The starting design is a 90-residue minibinder with three helices, modelled against a RiboL-PSP-HEPN domain-containing protein from Desulfobacter sp.

Target sequence: MDIEFFLKERTKFTRYFHENASKPFIGIMNAIDNGDSPYNDPPYSEDGEPPFLNEWLEANDAYNSVGLASLSMLSSALQLYLSCWADRFERIDKPLKRTNKKGWLYAYKKITENFGVDYSQCPVDFEVIEQIVLARNRTQHEEDITSNRIQHSKKDLSRHPSPHFVSDLDMKTLLKDDNSWWMMPQVYIDKKKLEDTVQVIEKFCFWLEREYERILTPN

Starting binder sequence: MKDLEKIYKAAEKIAKKLKEAEESGEGDEEEDEQLIKEFKKIMKQIKEEIKKTSGKDDEEAYEERQELYRAYRQIKKMLVKFEKLLKEKK

Here is the predicted structure of the unmutated complex.
């Protein structure tokens, strides 16, 4: 079975999904910004609030939600790859424990290490892999059940003070002085960030595939 | 970008003062009214900055508009919360 081919098919679909699912929301934000129909007749505002503020922010939240769904697809593809990696050794050895207190990523990390994979040689930043896996677990106890905002939590920022999925602007403004308590940085996944993330996943999995081949071909 | 950083620093300073006033339960009515004026000034500045990005379609202008919209909503939310607290004290 060509596992590398099937991984690439999954990452190809993730790119396709993100590009096409995000277009309507980009279109809404652009229409508001340009004053295009149906946003060409803004309501009067006594407070001087920017017209269509809530609609713009809802479209932006939806756009970022498409990004999070895309990371969830990548996380699932990674989990499936690691399962296939471990399955090949179960044909040669005893059944492997695939659960861990810290989650499935660390269980597979232990499995790969037990078979001789040296993570000091990992070609990608493993903290990025961790953040991809945790992205769909960014739902938190919300005090306001109507909130659909996609924000980094204080807990996540203490683990990763320079998070990968953050805009350059939020990094320079909200995270610069450790004073993001009044406005939390938003999870940020545009087309470029998604492409970089796909390459991280593919590099990591292809590296593990080479390690599998090396382990099976002892000197 | 320089203007956005100045707006955020001013908003952060005022938000810190409001948080301290809320936690202590102590407040001077004249200081509270001045803080409200400062919040409203910042919201007006944000609206002006949003207008400056209007008609620009590059990625940097898009990102700046996003942050300005988010900042406006957050500052308005804090102002509404603060005004409610002052009303309850009277």
């Amino acid at each position: 079975m060509d596992i590398e081919f099937f991984l690439k098919e999954r990452t190809k679909f993730t790119r396709y999904f993100h590009e096409n699912a995000s277009k309507p929301f980009i279109g809404i934000m652009n229409a508001i910004d340009n004053g295009d129909s149906p946003y060409n007749d803004p309501p009067y505002s006594e407070d001087g609030e920017p017209p269509f503020l809530n609609e713009w922010l809802e479209a932006n939240d939806a756009y970022n939600s498409v990004g999070l769904a895309s990371l969830s697809m990548l996380s699932s593809a990674l989990q499936l790859y690691l399962s296939c990696w471990a399955d090949r050794f179960e044909r040669i050895d005893k059944p492997l424990k695939r659960t861990n207190k810290k989650g499935w990523l660390y269980a597979y990390k232990k499995i790969t290490e037990n078979f001789g994979v040296d993570y000091s040689q990992c070609p990608v930043d493993f903290e990025v892999i961790e953040q991809i896996v945790l992205a769909r677990n960014r739902t938190q106890h919300e005090e306001d059940i109507t909130s659909n905002r996609i924000q980094h939590s204080k807990k996540d920022l203490s683990r990763h003070p320079s998070p990968h999925f953050v805009s350059d602007l939020d990094m320079k403004t909200l995270l610069k002085d450790d004073n993001s308590w009044w406005m939390m940085p938003q999870v940020y996944i545009d087309k470029k960030k998604l492409e970089d993330t796909v390459q991280v996943i593919e590099k990591f999995c292809f590296w593990l595939e080479r390690e599998y081949e090396r382990i099976l071909t002892p000197n | 970008m320089k203007d956005l950083e100045k707006i955020y620093k001013a908003a952060e300073k005022i938000a810190k003062k409001l948080k301290e006033a809320e936690e202590s339960g102590e407040g001077d009515e004249e200081e509270d009214e001045q803080l409200i004026k400062e919040f409203k000034k910042i919201m007006k500045q944000i609206k002006e900055e949003i207008k400056k990005t209007s008609g620009k379609d590059d990625e940097e202008a898009y990102e700046e508009r996003q942050e300005l919209y988010r900042a406006y909503r957050q500052i308005k939310k804090m102002l509404v919360k603060f005004e409610k607290l002052l009303k309850e004290k009277k």

The binder's third helix supplies most of the interface, touching the target's Leu53, Trp56 and Leu57 and forming salt bridges with its Asp33, Asp47, Glu49 and Asp170. The first helix lies against target Leu169, Thr173 and the stretch from Trp181 to Met183, while the second meets a target loop at Gly48 and Pro50.

All structures and binding effects described here, however plausible, are computed rather than measured. Each design applies replacements to the reference, the best binder so far.

## Design 1: position 72

Tyr72Lys is predicted to destabilize the complex greatly. The tyrosine rests against target Glu49, Pro50 and Leu53, whereas the variant has no reliable pose. A flexible lysine probably cannot replace the ring's broad surface, despite the acidic residues nearby.

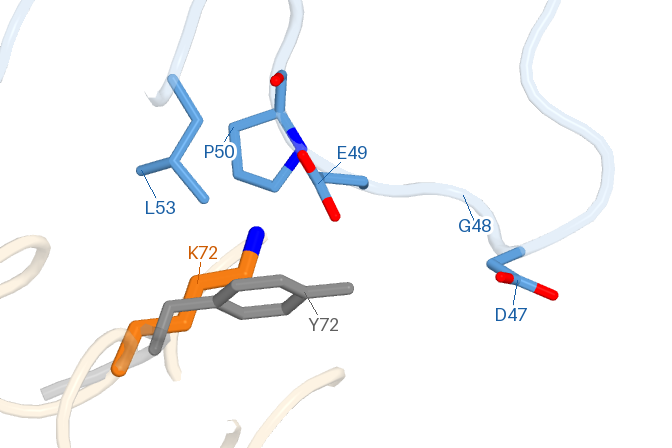
Tyr72Lys laid onto the reference pose, with the old side chain gray, the new one orange, and target residues including Glu49, Pro50 and Leu53 blue. Only one of the repeated predictions is pictured each time, with dashes for its possible hydrogen bonds; the description keeps to bonds found in a majority of the models.

## Design 2: positions 4, 62, 65 and 70

With Leu4Gly, Tyr62Glu, Arg65Tyr and Arg70Trp, the binder is predicted to bind far worse. No dependable placement emerges. The replacements remove the side chains touching target Leu169 and Asn30, along with both arginines that pair with target Asp33 and Asp170. Any of these losses could contribute.

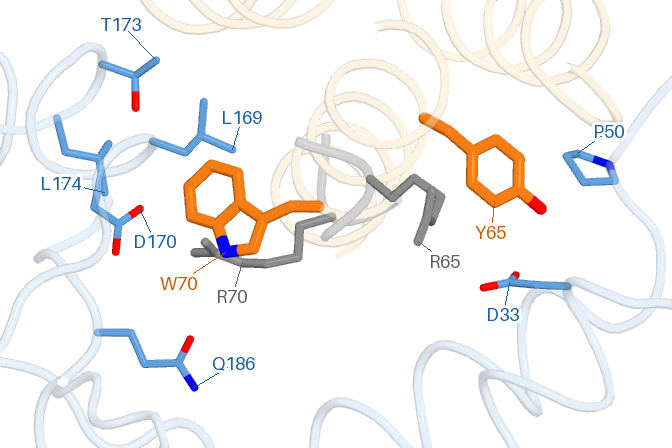
Arg70Trp and Arg65Tyr, shown with target Asp33, Asp170 and Gln186.

## Design 3: position 63

Glu63Gln is predicted to strengthen binding. The glutamate only grazes target Leu169, but the glutamine lies against target Ser167 and Tyr188 and hydrogen-bonds to the latter. A neutral amide plausibly suits a region containing target Asp168 and Asp170 better than another negative charge. This design becomes the reference.

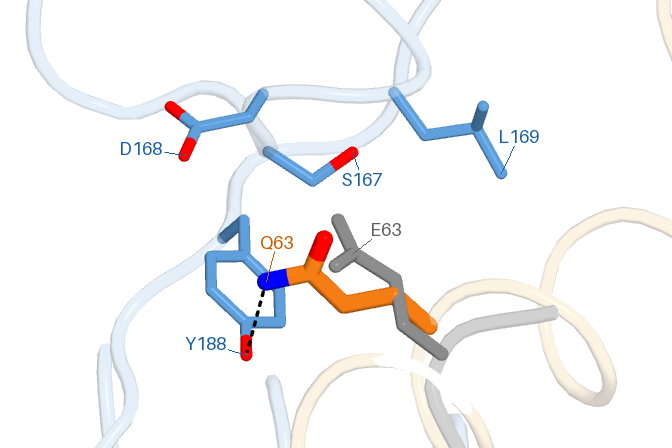
Glu63Gln beside target Ser167, Asp168, Leu169 and Tyr188.

## Design 4: positions 5, 63 and 70

Glu5Leu, Gln63Ile and Arg70Lys together are predicted to weaken binding severely, leaving the pose uncertain. Isoleucine cannot hydrogen-bond to target Tyr188. Lysine keeps its charge but may be unable to engage target Asp170, Gln186 and the Met184 backbone at once, as arginine's branched tip does.

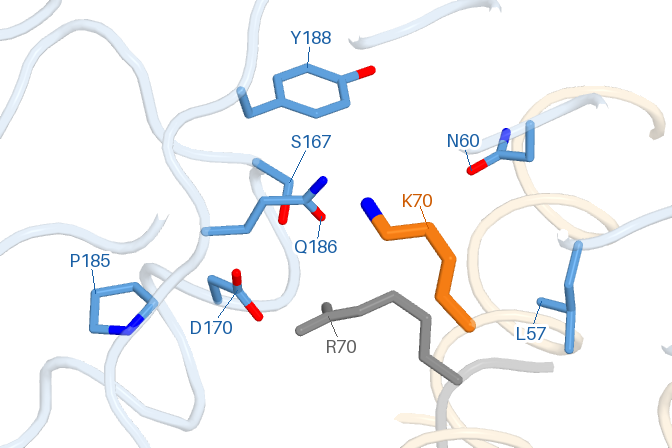
Arg70Lys near target Asp170, Pro185 and Gln186.

## Design 5: positions 65, 67, 69 and 78

The combination of Arg65Val, Glu67Lys, Tyr69Leu and Met78Trp is predicted to be strongly destabilizing. Without a trustworthy pose, only the old contacts offer clues. Valine forfeits the salt bridge to target Asp33, and leucine replaces a ring lying across target Leu53, Trp56 and Leu57. Relieving the likely repulsion between binder Glu67 and target Asp170 is apparently insufficient compensation.

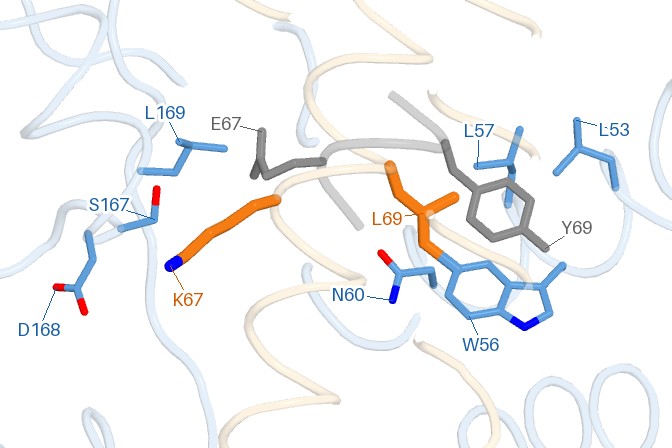
Tyr69Leu and Glu67Lys with target Leu53, Trp56, Leu57 and Leu169.

## Design 6: position 47

Lys47Arg leaves predicted binding essentially unchanged. Arginine keeps the hydrogen bond to the target's Gly48 backbone and adds one to its Asp47 backbone, but loses contact with its Glu49. Either long, basic side chain seems to serve this loop, and the replacement is not retained.

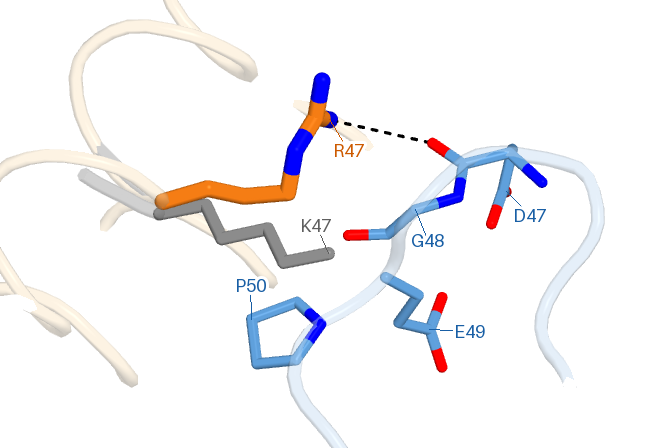
Lys47Arg at the target loop from Asp47 to Pro50.

## Design 7: positions 67, 69 and 72

Glu67Phe, Tyr69Lys and Tyr72Trp are together predicted to stabilize the complex greatly. Phenylalanine removes a negative charge near target Asp170 and extends contact from target Leu169 to Thr173, Leu174 and Met183, a largely nonpolar patch. Lysine still touches target Leu53 and Trp56 while adding a salt bridge to Asp33. Tryptophan keeps the tyrosine's partners and also reaches target Asp47. Their individual shares are unresolved, and all three enter the reference.

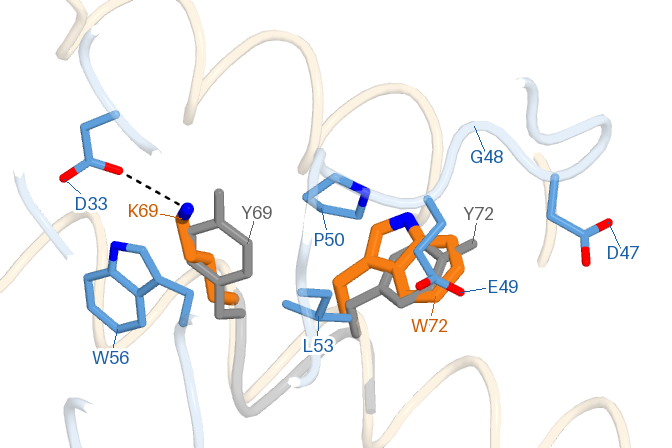
Tyr69Lys and Tyr72Trp with target Asp33, Pro50, Leu53 and Trp56.

## Design 8: position 78

Met78Leu is predicted to bind about as well as the reference. Both side chains touch target Trp182, so one medium-sized hydrophobic residue appears to substitute for another. Methionine stays.

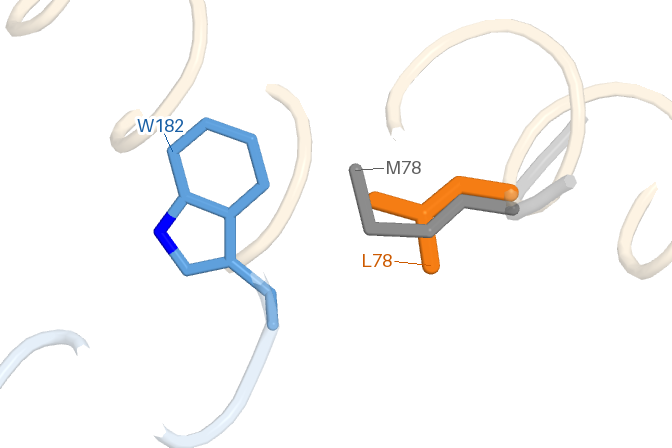
Met78Leu against target Trp182.

## Design 9: positions 12, 19, 47 and 64

With Glu12Ser, Lys19Gln, Lys47Arg and Glu64Ser, the binder is predicted to bind better. Where Glu12 only brushes target Trp181 and Trp182, serine hydrogen-bonds to target Asp177 and Asn179, and binder Tyr8 also gains a bond to Asp177. Arg47 adds a bond to the target's Glu49 backbone and contact with its Pro50. Gln19 still touches target Trp181, and position 64 remains marginal. A small, neutral residue at 12 may let the target loop approach more closely, though this is not tested alone. All four replacements are carried forward.

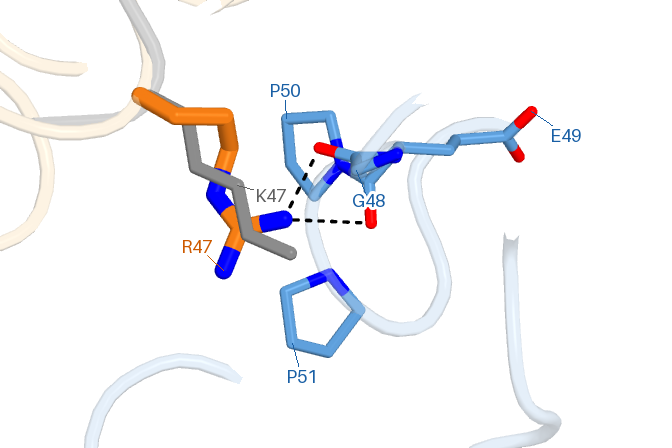
Lys47Arg alongside target Gly48, Glu49 and Pro50.

## Design 10: positions 16, 47 and 67

Lys16Gln, Arg47His and Phe67Gln are predicted to weaken binding. Gln67 hydrogen-bonds to target Asp170 and Thr173 but no longer reaches Met183, and the shorter His47 loses the bond to the target's Glu49 backbone. Position 16 makes little contact either way. The new polar bonds may be poor compensation for the ring's packing.

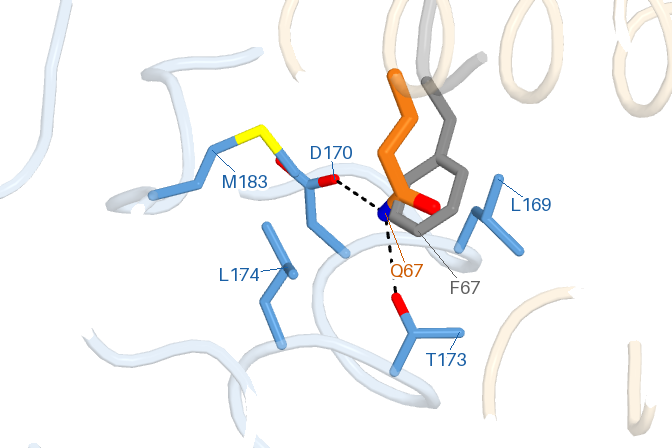
Phe67Gln among target Leu169, Asp170, Thr173 and Met183.

## Design 11: positions 16, 19 and 43

Lys16Arg, Gln19Asp and Met43Arg have no clear effect on predicted binding. Arg16 settles against target Asn179, Asp19 keeps contact with target Trp181, and Arg43 pairs with target Asp47. Binder Arg73, however, loses its hydrogen bond to target Asn54, so gains and losses may cancel. None is retained.

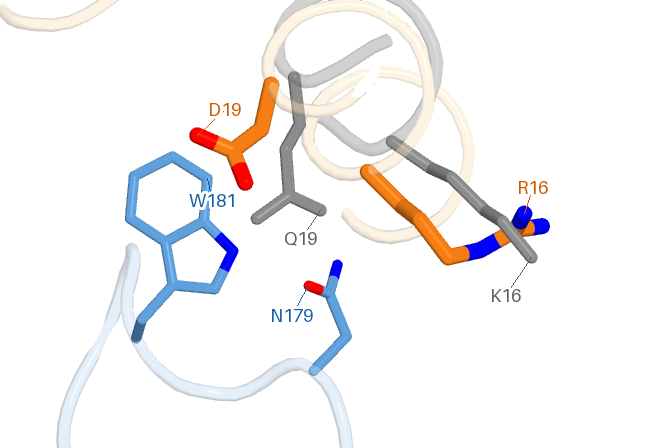
Gln19Asp and Lys16Arg beside target Asn179 and Trp181.

## Design 12: positions 4, 11 and 73

A design bearing Leu4Arg, Ala11Asp and Arg73Gln is predicted to bind much worse. Gln73 keeps contact with target Leu57 but loses Leu53 and the hydrogen bond to Asn54. Arg4 and Asp11 still touch target Leu169 and Trp182, respectively. Placing charges against these hydrophobic side chains is probably costly, even though residue 11 gains a backbone hydrogen bond to target Trp181.

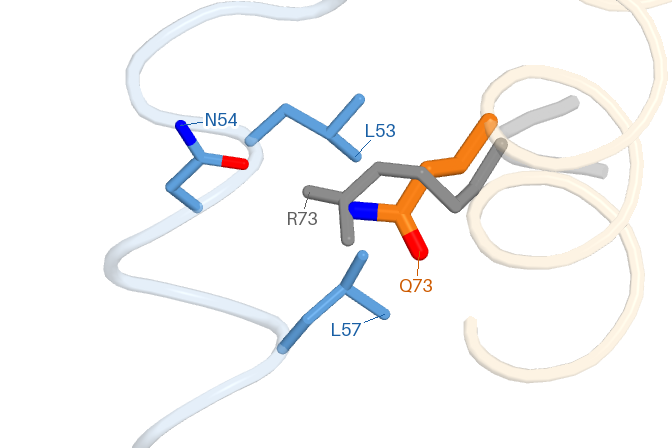
Arg73Gln with target Leu53, Asn54 and Leu57.

## Design 13: positions 8, 15, 67 and 71

Tyr8Ile, Ala15Phe, Phe67His and Ala71Tyr are predicted to destabilize the complex markedly. Ile8 loses target Leu174 and Asp177, while His67 gives up target Thr173 and Met183 and bonds to Ser167. Phe15 finds no new partners, though Tyr71 bonds to target Asp170. Binder Ser12 also loses hydrogen bonds to target Asp177 and Asn179, perhaps because rings in place of the alanines crowd that loop away.

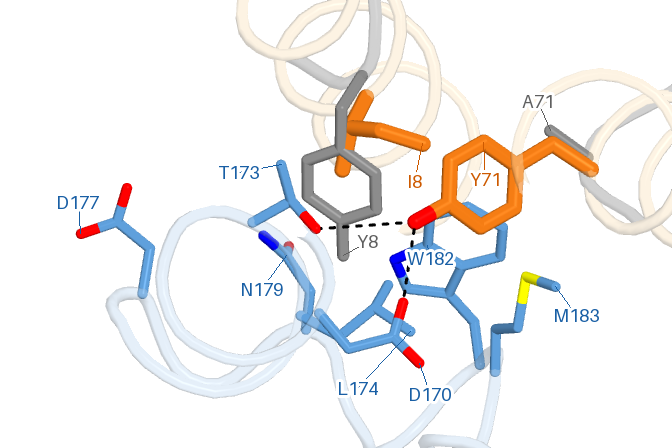
Tyr8Ile and Ala71Tyr with target Asp170, Thr173, Asp177 and Met183.

## Design 14: position 59

Glu59Asn is predicted neither to strengthen nor to weaken binding appreciably. It trades a like-charge approach to target Asp190 for hydrogen bonds to that residue and target Tyr188. The contacts do not explain the lack of benefit, and the reference stands.

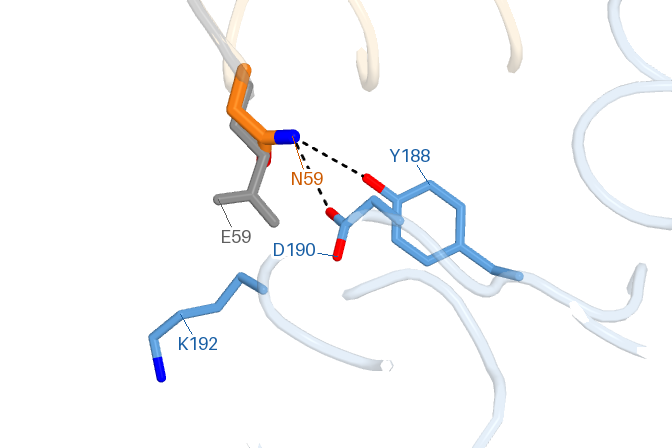
Glu59Asn near target Tyr188, Asp190 and Lys192.

## Design 15: positions 1, 43 and 67

Weaker binding is predicted for Met1Tyr, Met43Arg and Phe67Asn. Tyr1 adds contact with target Lys172, and Arg43 again pairs with target Asp47. Asn67 bonds to target Asp170 but leaves Thr173 and Met183. As in designs 10 and 13, a polar residue at 67 accompanies a loss, suggesting that this site prefers nonpolar packing.

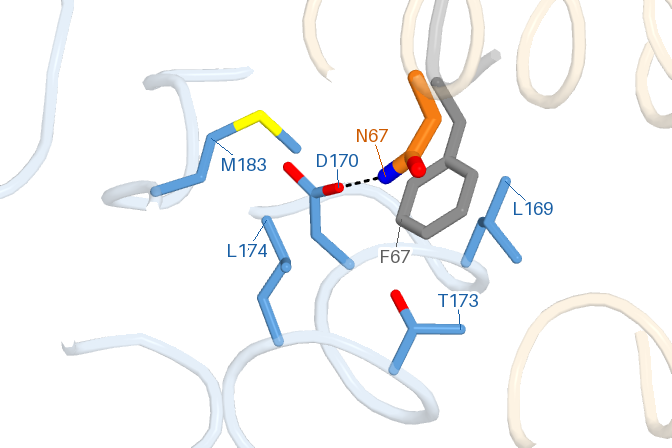
Phe67Asn with target Leu169, Asp170, Thr173 and Met183.

## Design 16: position 5

Glu5Leu alone leaves the predicted stability of the complex about the same and is not retained. Glutamate touches target Lys172 and Thr173, whereas leucine only skims Thr173. These contacts seem dispensable, which points to positions 63 and 70 as the likelier causes of the loss in design 4.

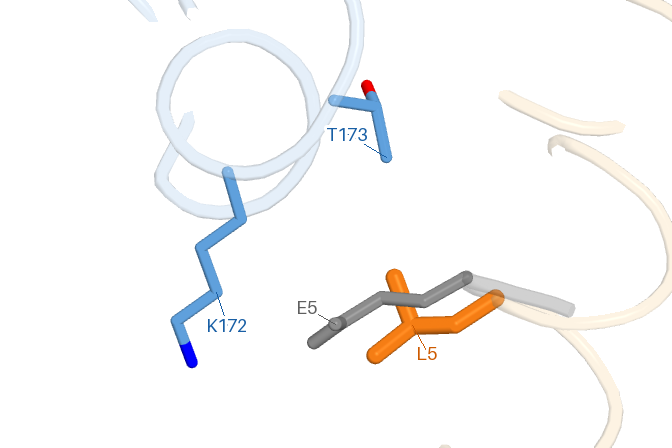
Glu5Leu beside target Lys172 and Thr173.

## Design 17: position 69

Lys69Asn is predicted to bind much as the reference does, so lysine stays. Asparagine keeps contact with target Leu53 and Trp56 but loses the salt bridge to Asp33. That bridge appears unnecessary, making positions 67 and 72 the likelier sources of the gain in design 7.

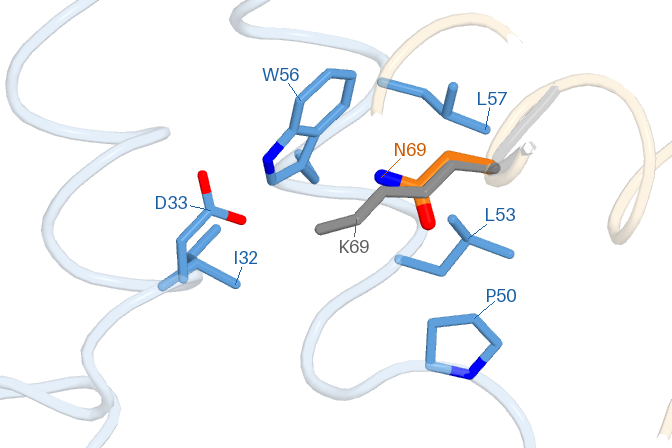
Lys69Asn with target Asp33, Leu53 and Trp56.

## What the predictions favor

Design 9 is the best overall and is predicted to bind far better than the starting design, with a confidently modelled interface. It carries Glu12Ser, Lys19Gln, Lys47Arg, Glu63Gln, Glu64Ser, Glu67Phe, Tyr69Lys and Tyr72Trp.

Final binder sequence: MKDLEKIYKAASKIAKKLQEAEESGEGDEEEDEQLIKEFKKIMKQIREEIKKTSGKDDEEAYQSRQFLKRAWRQIKKMLVKFEKLLKEKK

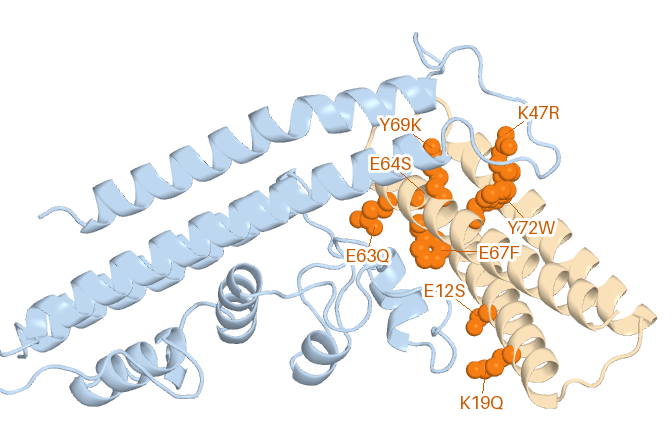
The final complex, with the target pale blue, the binder pale orange, and side chains that differ from the start as orange spheres.

The predictions favor an interface carried by the binder's third helix, with a large aromatic residue at 72 against target Pro50 and Leu53, phenylalanine at 67 against target Leu169 and Met183, and a neutral amide at 63 beside target Tyr188. Only positions 63 and 72 have support from single replacements, so the remaining preferences are less certain.

Arginines at binder positions 65, 70 and 73 appear worth keeping for their bonds to target Asp33, Asp170 and Asn54, respectively. On the first helix, the models favor Tyr8 and a small polar residue at 12 to engage the target loop around Asp177. Binder positions 5, 47, 59, 69 and 78 tolerate at least one alternative.

The predictions argue against lysine at binder position 72, glutamate at 63 and polar residues at 67. More tentatively, they discourage charges at 4 and 11, which face hydrophobic target surface, and bulky rings at 15 and 71, where alanine already makes contact.